Student: The target is a protein from Candidatus Wildermuthbacteria, annotated as containing the N-terminal domain of the ATP synthase F1 delta/epsilon subunit. Its sequence, possibly just one domain, is: MMFPLSIFAFDREVFTGSARSLSVPGALGRMQILPDHIPIVSSLVAGEVVIEKEDGTRETLPIESGILEVNKKEVVALVNF

The starting binder, a nanobody, is: QVQLQESGGGLVQPGGSLRLSCAASGSTFSDLVIGWYRQDPGKGRELVALILTNGRTRYAGSVKGRFTISRDNAKNTVYLEMSSLKPEDTAVYYCNALAKDSGGIIERFWGQGTQVTVSS

Computed backbone of the complex, before any changes:
Amino acid sequence: MMFPLSIFAFDREVFTGSARSLSVPGALGRMQILPDHIPIVSSLVAGEVVIEKEDGTRETLPIESGILEVNKKEVVALVNF
Amino acid sequence: QVQLQESGGGLVQPGGSLRLSCAASGSTFSDLVIGWYRQDPGKGRELVALILTNGRTRYAGSVKGRFTISRDNAKNTVYLEMSSLKPEDTAVYYCNALAKDSGGIIERFWGQGTQVTVSS
């Protein structure tokens, strides 16, 4: 129960792999992305992006802003630190 | 304000090739993240290819090995080279740019789109 996730900064790839969940600081509040989440586009604000990776470990990215794009095939985010 | 102008669309036969161009103005081009999206009638836009400020690229699985995105910072232009075109590649193709303003806010800008039709 995982989904493909890619996170980019403007000048580099930050994360590419499978994730069990993604928690993000959305403009309207924190949100959690799970497999089969409905398609959305959301602005991200300052806060922590938390990735639950394929192996169950967590990675935390402190961001200043971003854009999150969820579709049927994958989740993509572009973030600014 | 970033302005984007696509060109290069048209009608091609299956197996054919096209090169799309996206000319950008209104911001420092080398600071933009630029991508190509496509849209079938009645559907949402789908990311096709993305190119970062350092030239790193990402492709949708359906176009890997057939499409190539590239950027020419001297000409403020991004290209999408499409080969081995299939009828399912038929769509309006949009150039998209992401820019940061001075406060770090990310803005998204779209071009007007260019039609690609793959039909015999």

Where does it sit?

Tutor: On the target's strands and one loop. The site includes Phe8, the loop residues Phe10 and Asp11, and strand residues such as Glu13, Ile67, Glu69, Leu78 and Asn80. Numbering is sequential along each chain, with no antibody scheme. All structures and outcomes here come from computation, not an assay. Each candidate is compared with the baseline, the best design so far.

Student: Start with L52T. The binder's Leu52, in CDR2, rests against the target's Phe8 and Arg12.

Tutor: That is expected to hurt. Threonine touches Asp11 instead of those two, and a small polar side chain probably suits the surface beside Phe8 poorly.

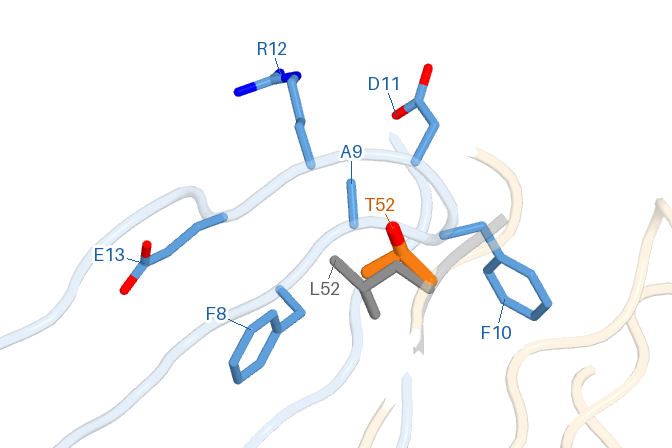
L52T near the target's Phe8, Asp11 and Arg12, with the old side chain gray, the new one orange and target residues blue. Throughout, dashed lines are the polar contacts of just the one model drawn; the discussion ignores those that don't recur across predictions.

Student: What about I106H? Ile106, in the binder's CDR3, lies against the target's Phe10, Gly66 and Ile67.

Tutor: Computed binding drops sharply, and no reliable complex emerges. A polar ring is presumably a poor match for this nonpolar patch.

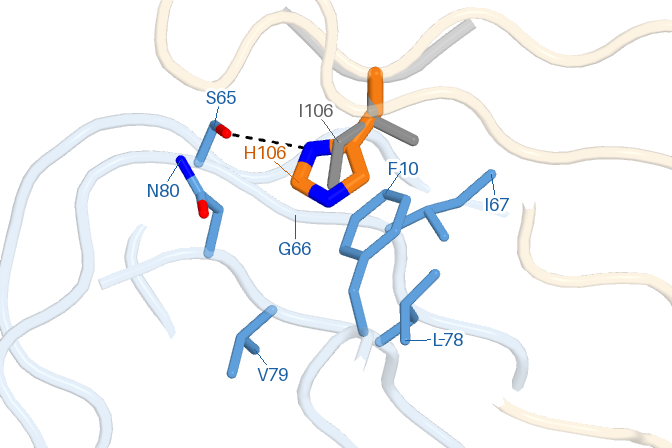
I106H with the target's Phe10, Gly66 and Ile67.

Student: And G104N? The backbone of the binder's Gly104, in CDR3, hydrogen-bonds to the target's Ser65.

Tutor: It is predicted to be harmless. Asparagine keeps that bond and reaches the target's Asn80, so there seems to be room for it, but the baseline stays.

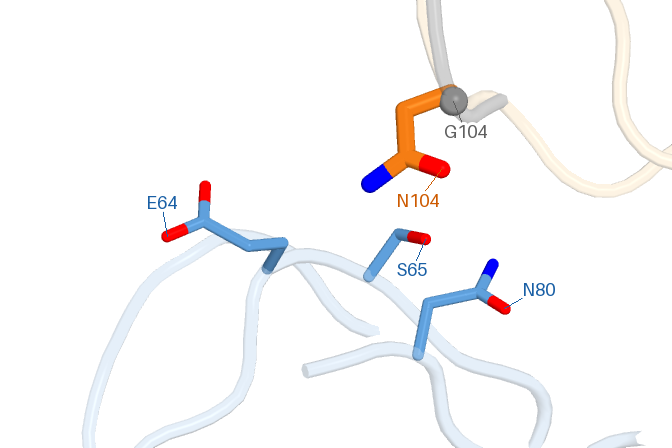
G104N with the target's Glu64, Ser65 and Asn80.

Student: N54D? The binder's Asn54, in CDR2, touches the target's Asp11 and hydrogen-bonds to its backbone.

Tutor: Computed binding goes down. Aspartate still touches Asp11 but loses the bond, and the two negative charges probably repel.

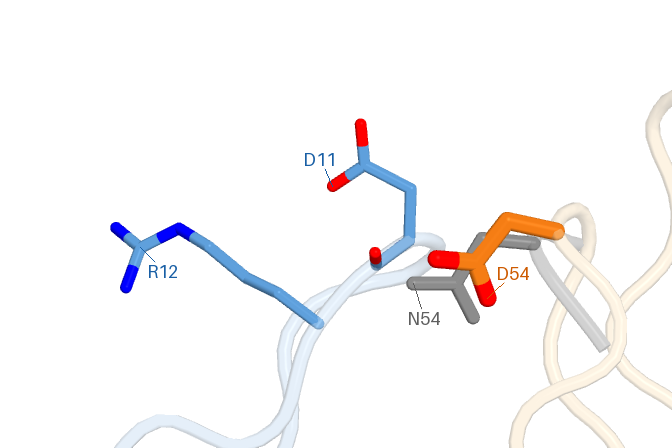
N54D with the target's Asp11 and Arg12.

Student: How does I106L fare, replacing the binder's isoleucine against the target's Phe10, Gly66 and Ile67?

Tutor: It is predicted to be harmful. Leucine keeps all three neighbors and adds Ser65, so the contacts don't explain it. Isoleucine's branching, closer to the backbone, may fit better.

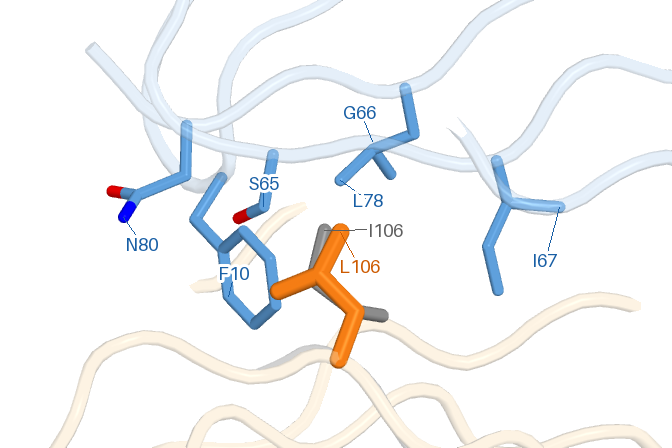
I106L with the target's Phe10, Ser65, Gly66 and Ile67.

Student: Now R58H+R108Q. The binder's Arg58, in CDR2, touches the target's Phe8, hydrogen-bonds to Ser6 and forms a salt bridge with Glu74. Its Arg108, in CDR3, pairs with Glu69.

Tutor: The pair is expected to help and becomes the baseline. His58 stays against Phe8 and hydrogen-bonds to Glu74, Gln108 meets Ile67, and the binder's framework Leu47 reaches the target's Val76. Shorter side chains may let the surfaces settle together, though neither substitution can be credited alone.

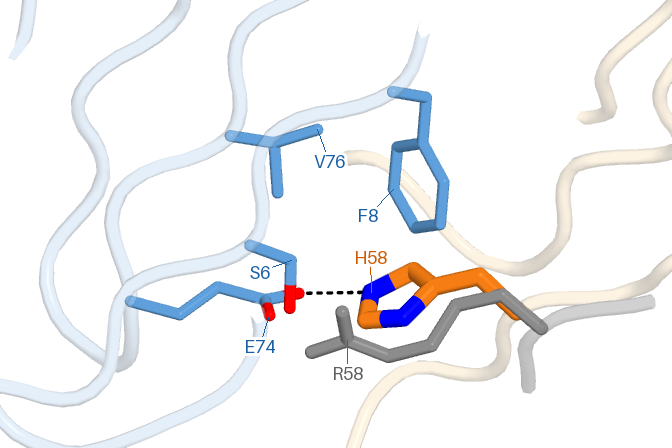
R58H with the target's Ser6, Phe8, Glu74 and Val76.

Student: L52P+I106G? The binder's Leu52 touches the target's Phe8 and Arg12, while Ile106 touches Phe10 and Gly66.

Tutor: Computed binding falls steeply, with no dependable placement of the binder. Proline could distort CDR2, and glycine removes a nonpolar side chain. Either might be responsible.

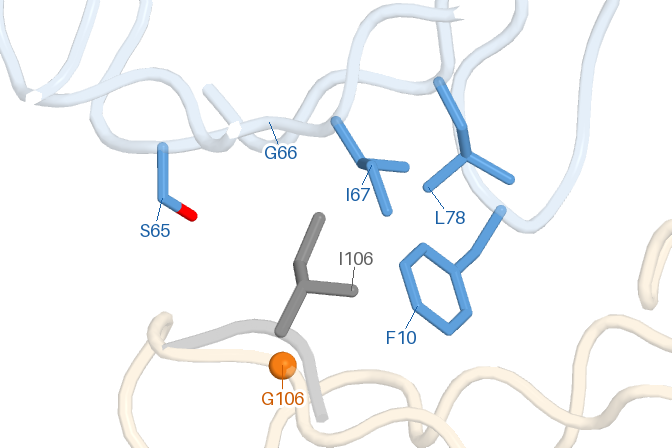
I106G overlaid on the baseline's pose, with the target's Phe10, Gly66 and Ile67.

Student: V33I+I106F? The binder's Val33, in CDR1, meets the target's Phe10 and Leu78, and Ile106 meets Phe10 and Gly66.

Tutor: This is predicted to be very harmful, and the binder's position is uncertain. Both side chains grow beside Phe10, so crowding is plausible, but their effects can't be separated.

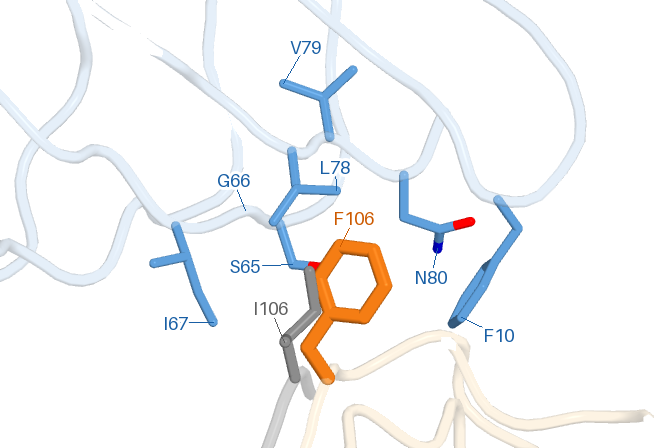
I106F with the target's Phe10, Gly66, Ile67 and Leu78.

Student: Take I34L+G104N. The binder's Ile34, in CDR1, has no consistent target contact, and Gly104 has its backbone bond to the target's Ser65.

Tutor: Computed binding goes up, and both carry forward. Leu34 also lacks a consistent contact, while Asn104 hydrogen-bonds to the target's Glu64 and, through backbone, to Ser65 and Asn80. Those bonds may contribute, but G104N alone is neutral on the starting design, so I34L or the changed baseline may matter too.

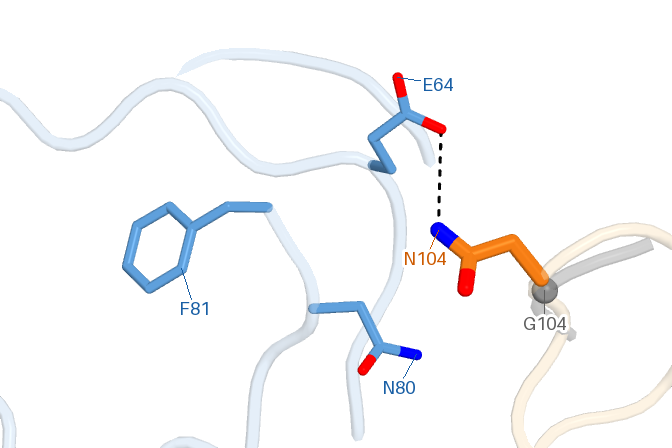
G104N with the target's Glu64, Asn80 and Phe81.

Student: V33I+T53I? The binder's Val33 touches the target's Phe10 and Leu78. Thr53, in CDR2, touches Phe10 and bonds to its backbone through both backbone and side chain.

Tutor: It is expected to hurt badly. Ile33 keeps its neighbors. Ile53 keeps the backbone bond and reaches Asp11, but has no hydroxyl for the other bond. That loss is a likely cause, though extra bulk at 33 could contribute.

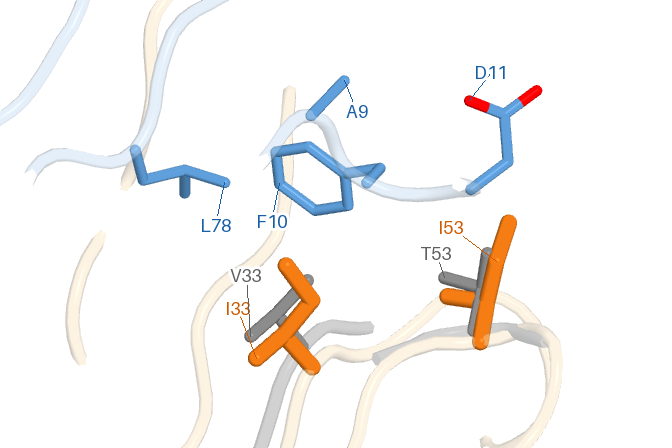
V33I+T53I with the target's Phe10, Asp11 and Leu78.

Student: What does N54K do, where the binder's asparagine bonds to the backbone of the target's Asp11?

Tutor: It is predicted to be helpful and joins the baseline. Lysine touches Asp11 without that bond or a defined salt bridge, and the binder's Leu52 now reaches Asp11 too. Aspartate and lysine both lose the bond yet have opposite outcomes, which suggests that charge matters here.

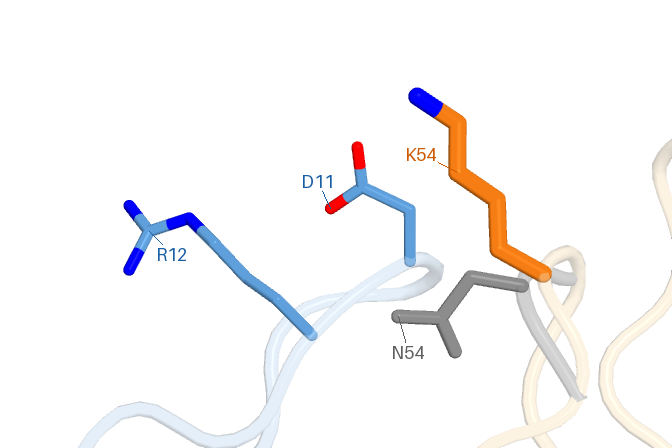
N54K with the target's Asp11 and Arg12.

Student: And L98F? The binder's Leu98, in CDR3, leans on the target's Leu78.

Tutor: Computed binding goes up, so Phe98 is kept. Its ring spans the target's Phe10, Ile67 and Leu78, while the binder's Ile106 gains Leu78. The larger side chain probably fills this hydrophobic patch more completely.

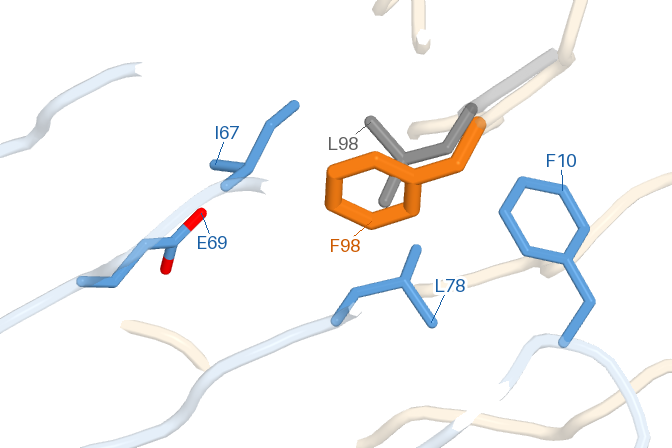
L98F with the target's Phe10, Ile67, Glu69 and Leu78.

Student: K54R+R56K? The binder's Lys54 touches the target's Asp11, and Arg56, also in CDR2, forms a salt bridge with Glu13.

Tutor: Computed binding barely moves, so the baseline stands. Both contacts persist, as you might expect when each position keeps its positive charge.

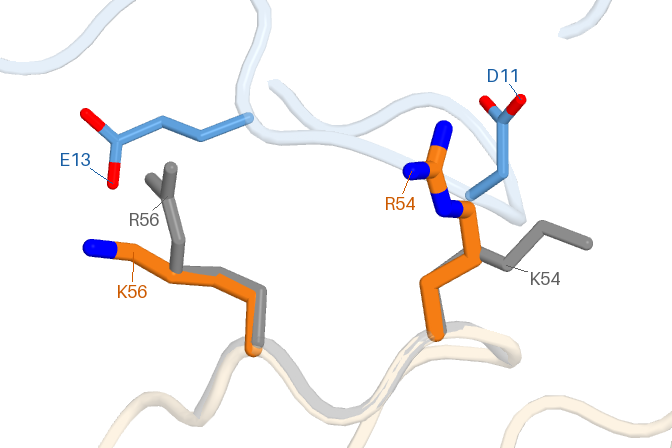
K54R+R56K with the target's Asp11 and Glu13.

Student: F98W+N104V? The binder's Phe98 covers the target's Phe10, Ile67 and Leu78. Asn104 touches Asn80 and makes backbone bonds with it and Ser65.

Tutor: That is predicted to do serious harm. Trp98 keeps those neighbors and extends to Glu69, while Val104 holds Ser65 but loses Asn80. Tryptophan may be too large, or valine may disturb the loop.

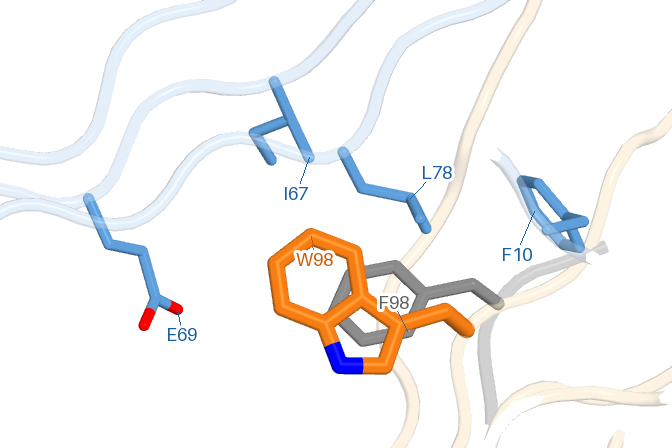
F98W with the target's Phe10, Ile67, Glu69 and Leu78.

Student: T53R+H58R? The binder's Thr53 has its bonds to the backbone of the target's Phe10. His58 touches Phe8 and bonds to Glu74.

Tutor: Computed binding goes far down. Arg53 gains a salt bridge with Asp11 but loses the side-chain bond to Phe10, and Arg58 keeps Phe8 but not Glu74. The binder's Val33 also leaves Leu78. The new charge pair apparently can't offset these losses, though the blame can't be assigned to one substitution.

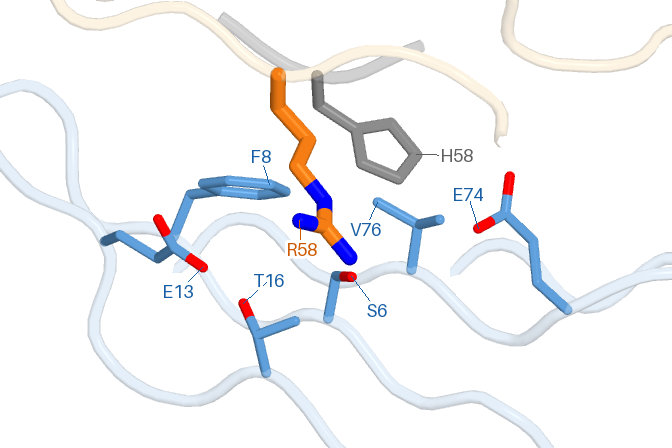
H58R with the target's Ser6, Phe8, Glu74 and Val76.

Student: How about R56W, where the binder's arginine pairs with the target's Glu13?

Tutor: It is predicted to be harmless, with no gain, so Arg56 stays. Tryptophan makes no lasting target contact, which suggests that the salt bridge contributes little.

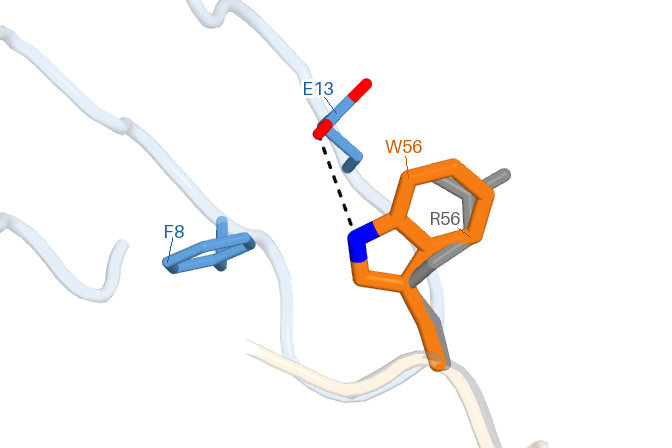
R56W with the target's Phe8 and Glu13.

Student: L52R? The binder's Leu52 now touches the target's Phe8, Asp11 and Arg12.

Tutor: It is expected to hurt a great deal. Arginine touches Phe8, Phe10 and Arg12, probably forcing a positive charge against aromatic surface and near the target's own arginine.

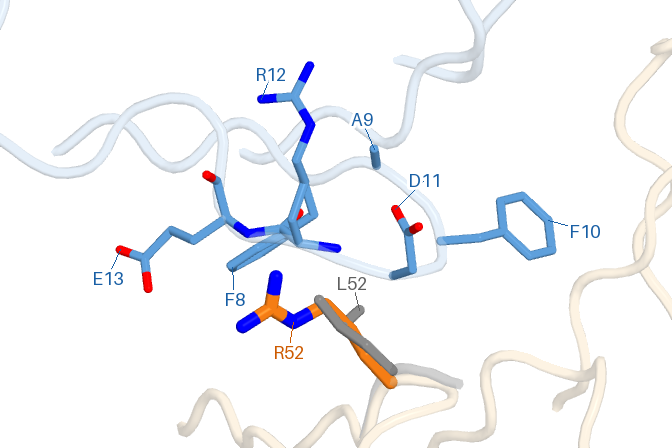
L52R with the target's Phe8, Phe10, Asp11 and Arg12.

Student: And L52V, replacing that same leucine against the target's Phe8, Asp11 and Arg12?

Tutor: Computed binding is about level, and the baseline keeps leucine. Valine touches Phe8, Phe10 and Asp11. Threonine is similar in size but is predicted to be harmful on the starting design, so nonpolar character seems more important than length.

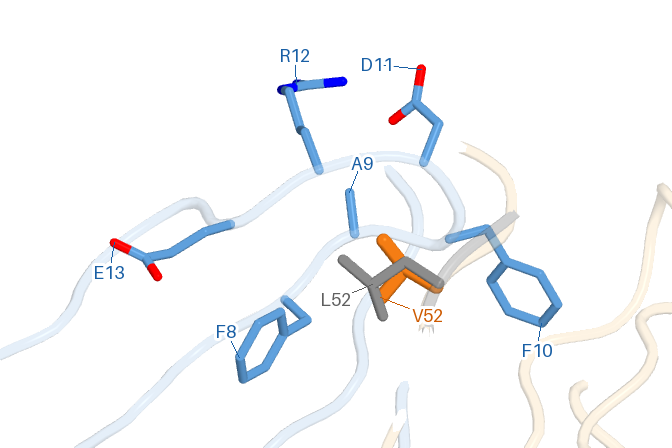
L52V with the target's Phe8, Phe10, Asp11 and Arg12.

Student: Which design is best overall?

Tutor: The one carrying I34L+N54K+R58H+L98F+G104N+R108Q. Its predicted binding is far better than the start's, and its interface is modelled with confidence. Its sequence is: QVQLQESGGGLVQPGGSLRLSCAASGSTFSDLVLGWYRQDPGKGRELVALILTKGRTHYAGSVKGRFTISRDNAKNTVYLEMSSLKPEDTAVYYCNAFAKDSGNIIEQFWGQGTQVTVSS

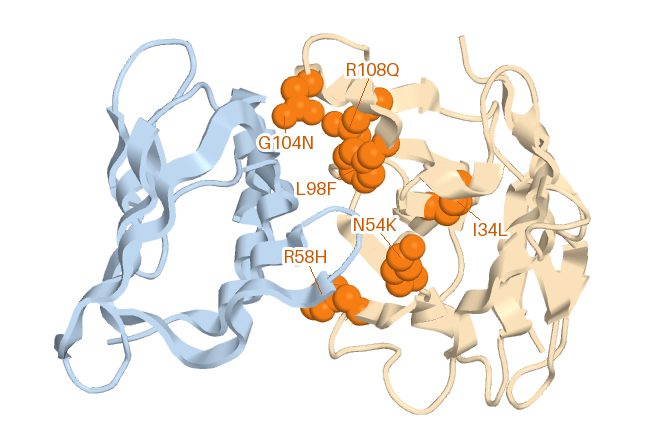
The final complex, with the target pale blue, the binder pale orange and side chains that differ from the start as orange spheres.

Student: So what does this target want from a binder?

Tutor: The predictions favor close nonpolar packing around the target's Phe10, Ile67 and Leu78, supplied by the binder's Val33, Phe98 and Ile106. Phenylalanine beats leucine at 98, and isoleucine beats both leucine and histidine at 106. Beside the target's Phe8, they favor leucine or valine at binder position 52.

Around that core, they favor the binder's Thr53 bonding to the Phe10 backbone and a positive residue at 54 near Asp11. His58 with Gln108, and Leu34 with Asn104, are supported only as pairs. Position 56 looks permissive. The binder's Tyr37 and Lys100 bond to the target's Glu69 and Asn80, but are never varied.

The predictions argue against polar or charged residues at 52, an acid at 54 and replacing Ile106. They also disfavor the combinations that enlarge 33, replace Thr53 or put tryptophan at 98. Shape and well-placed hydrogen bonds appear to matter more here than collecting salt bridges.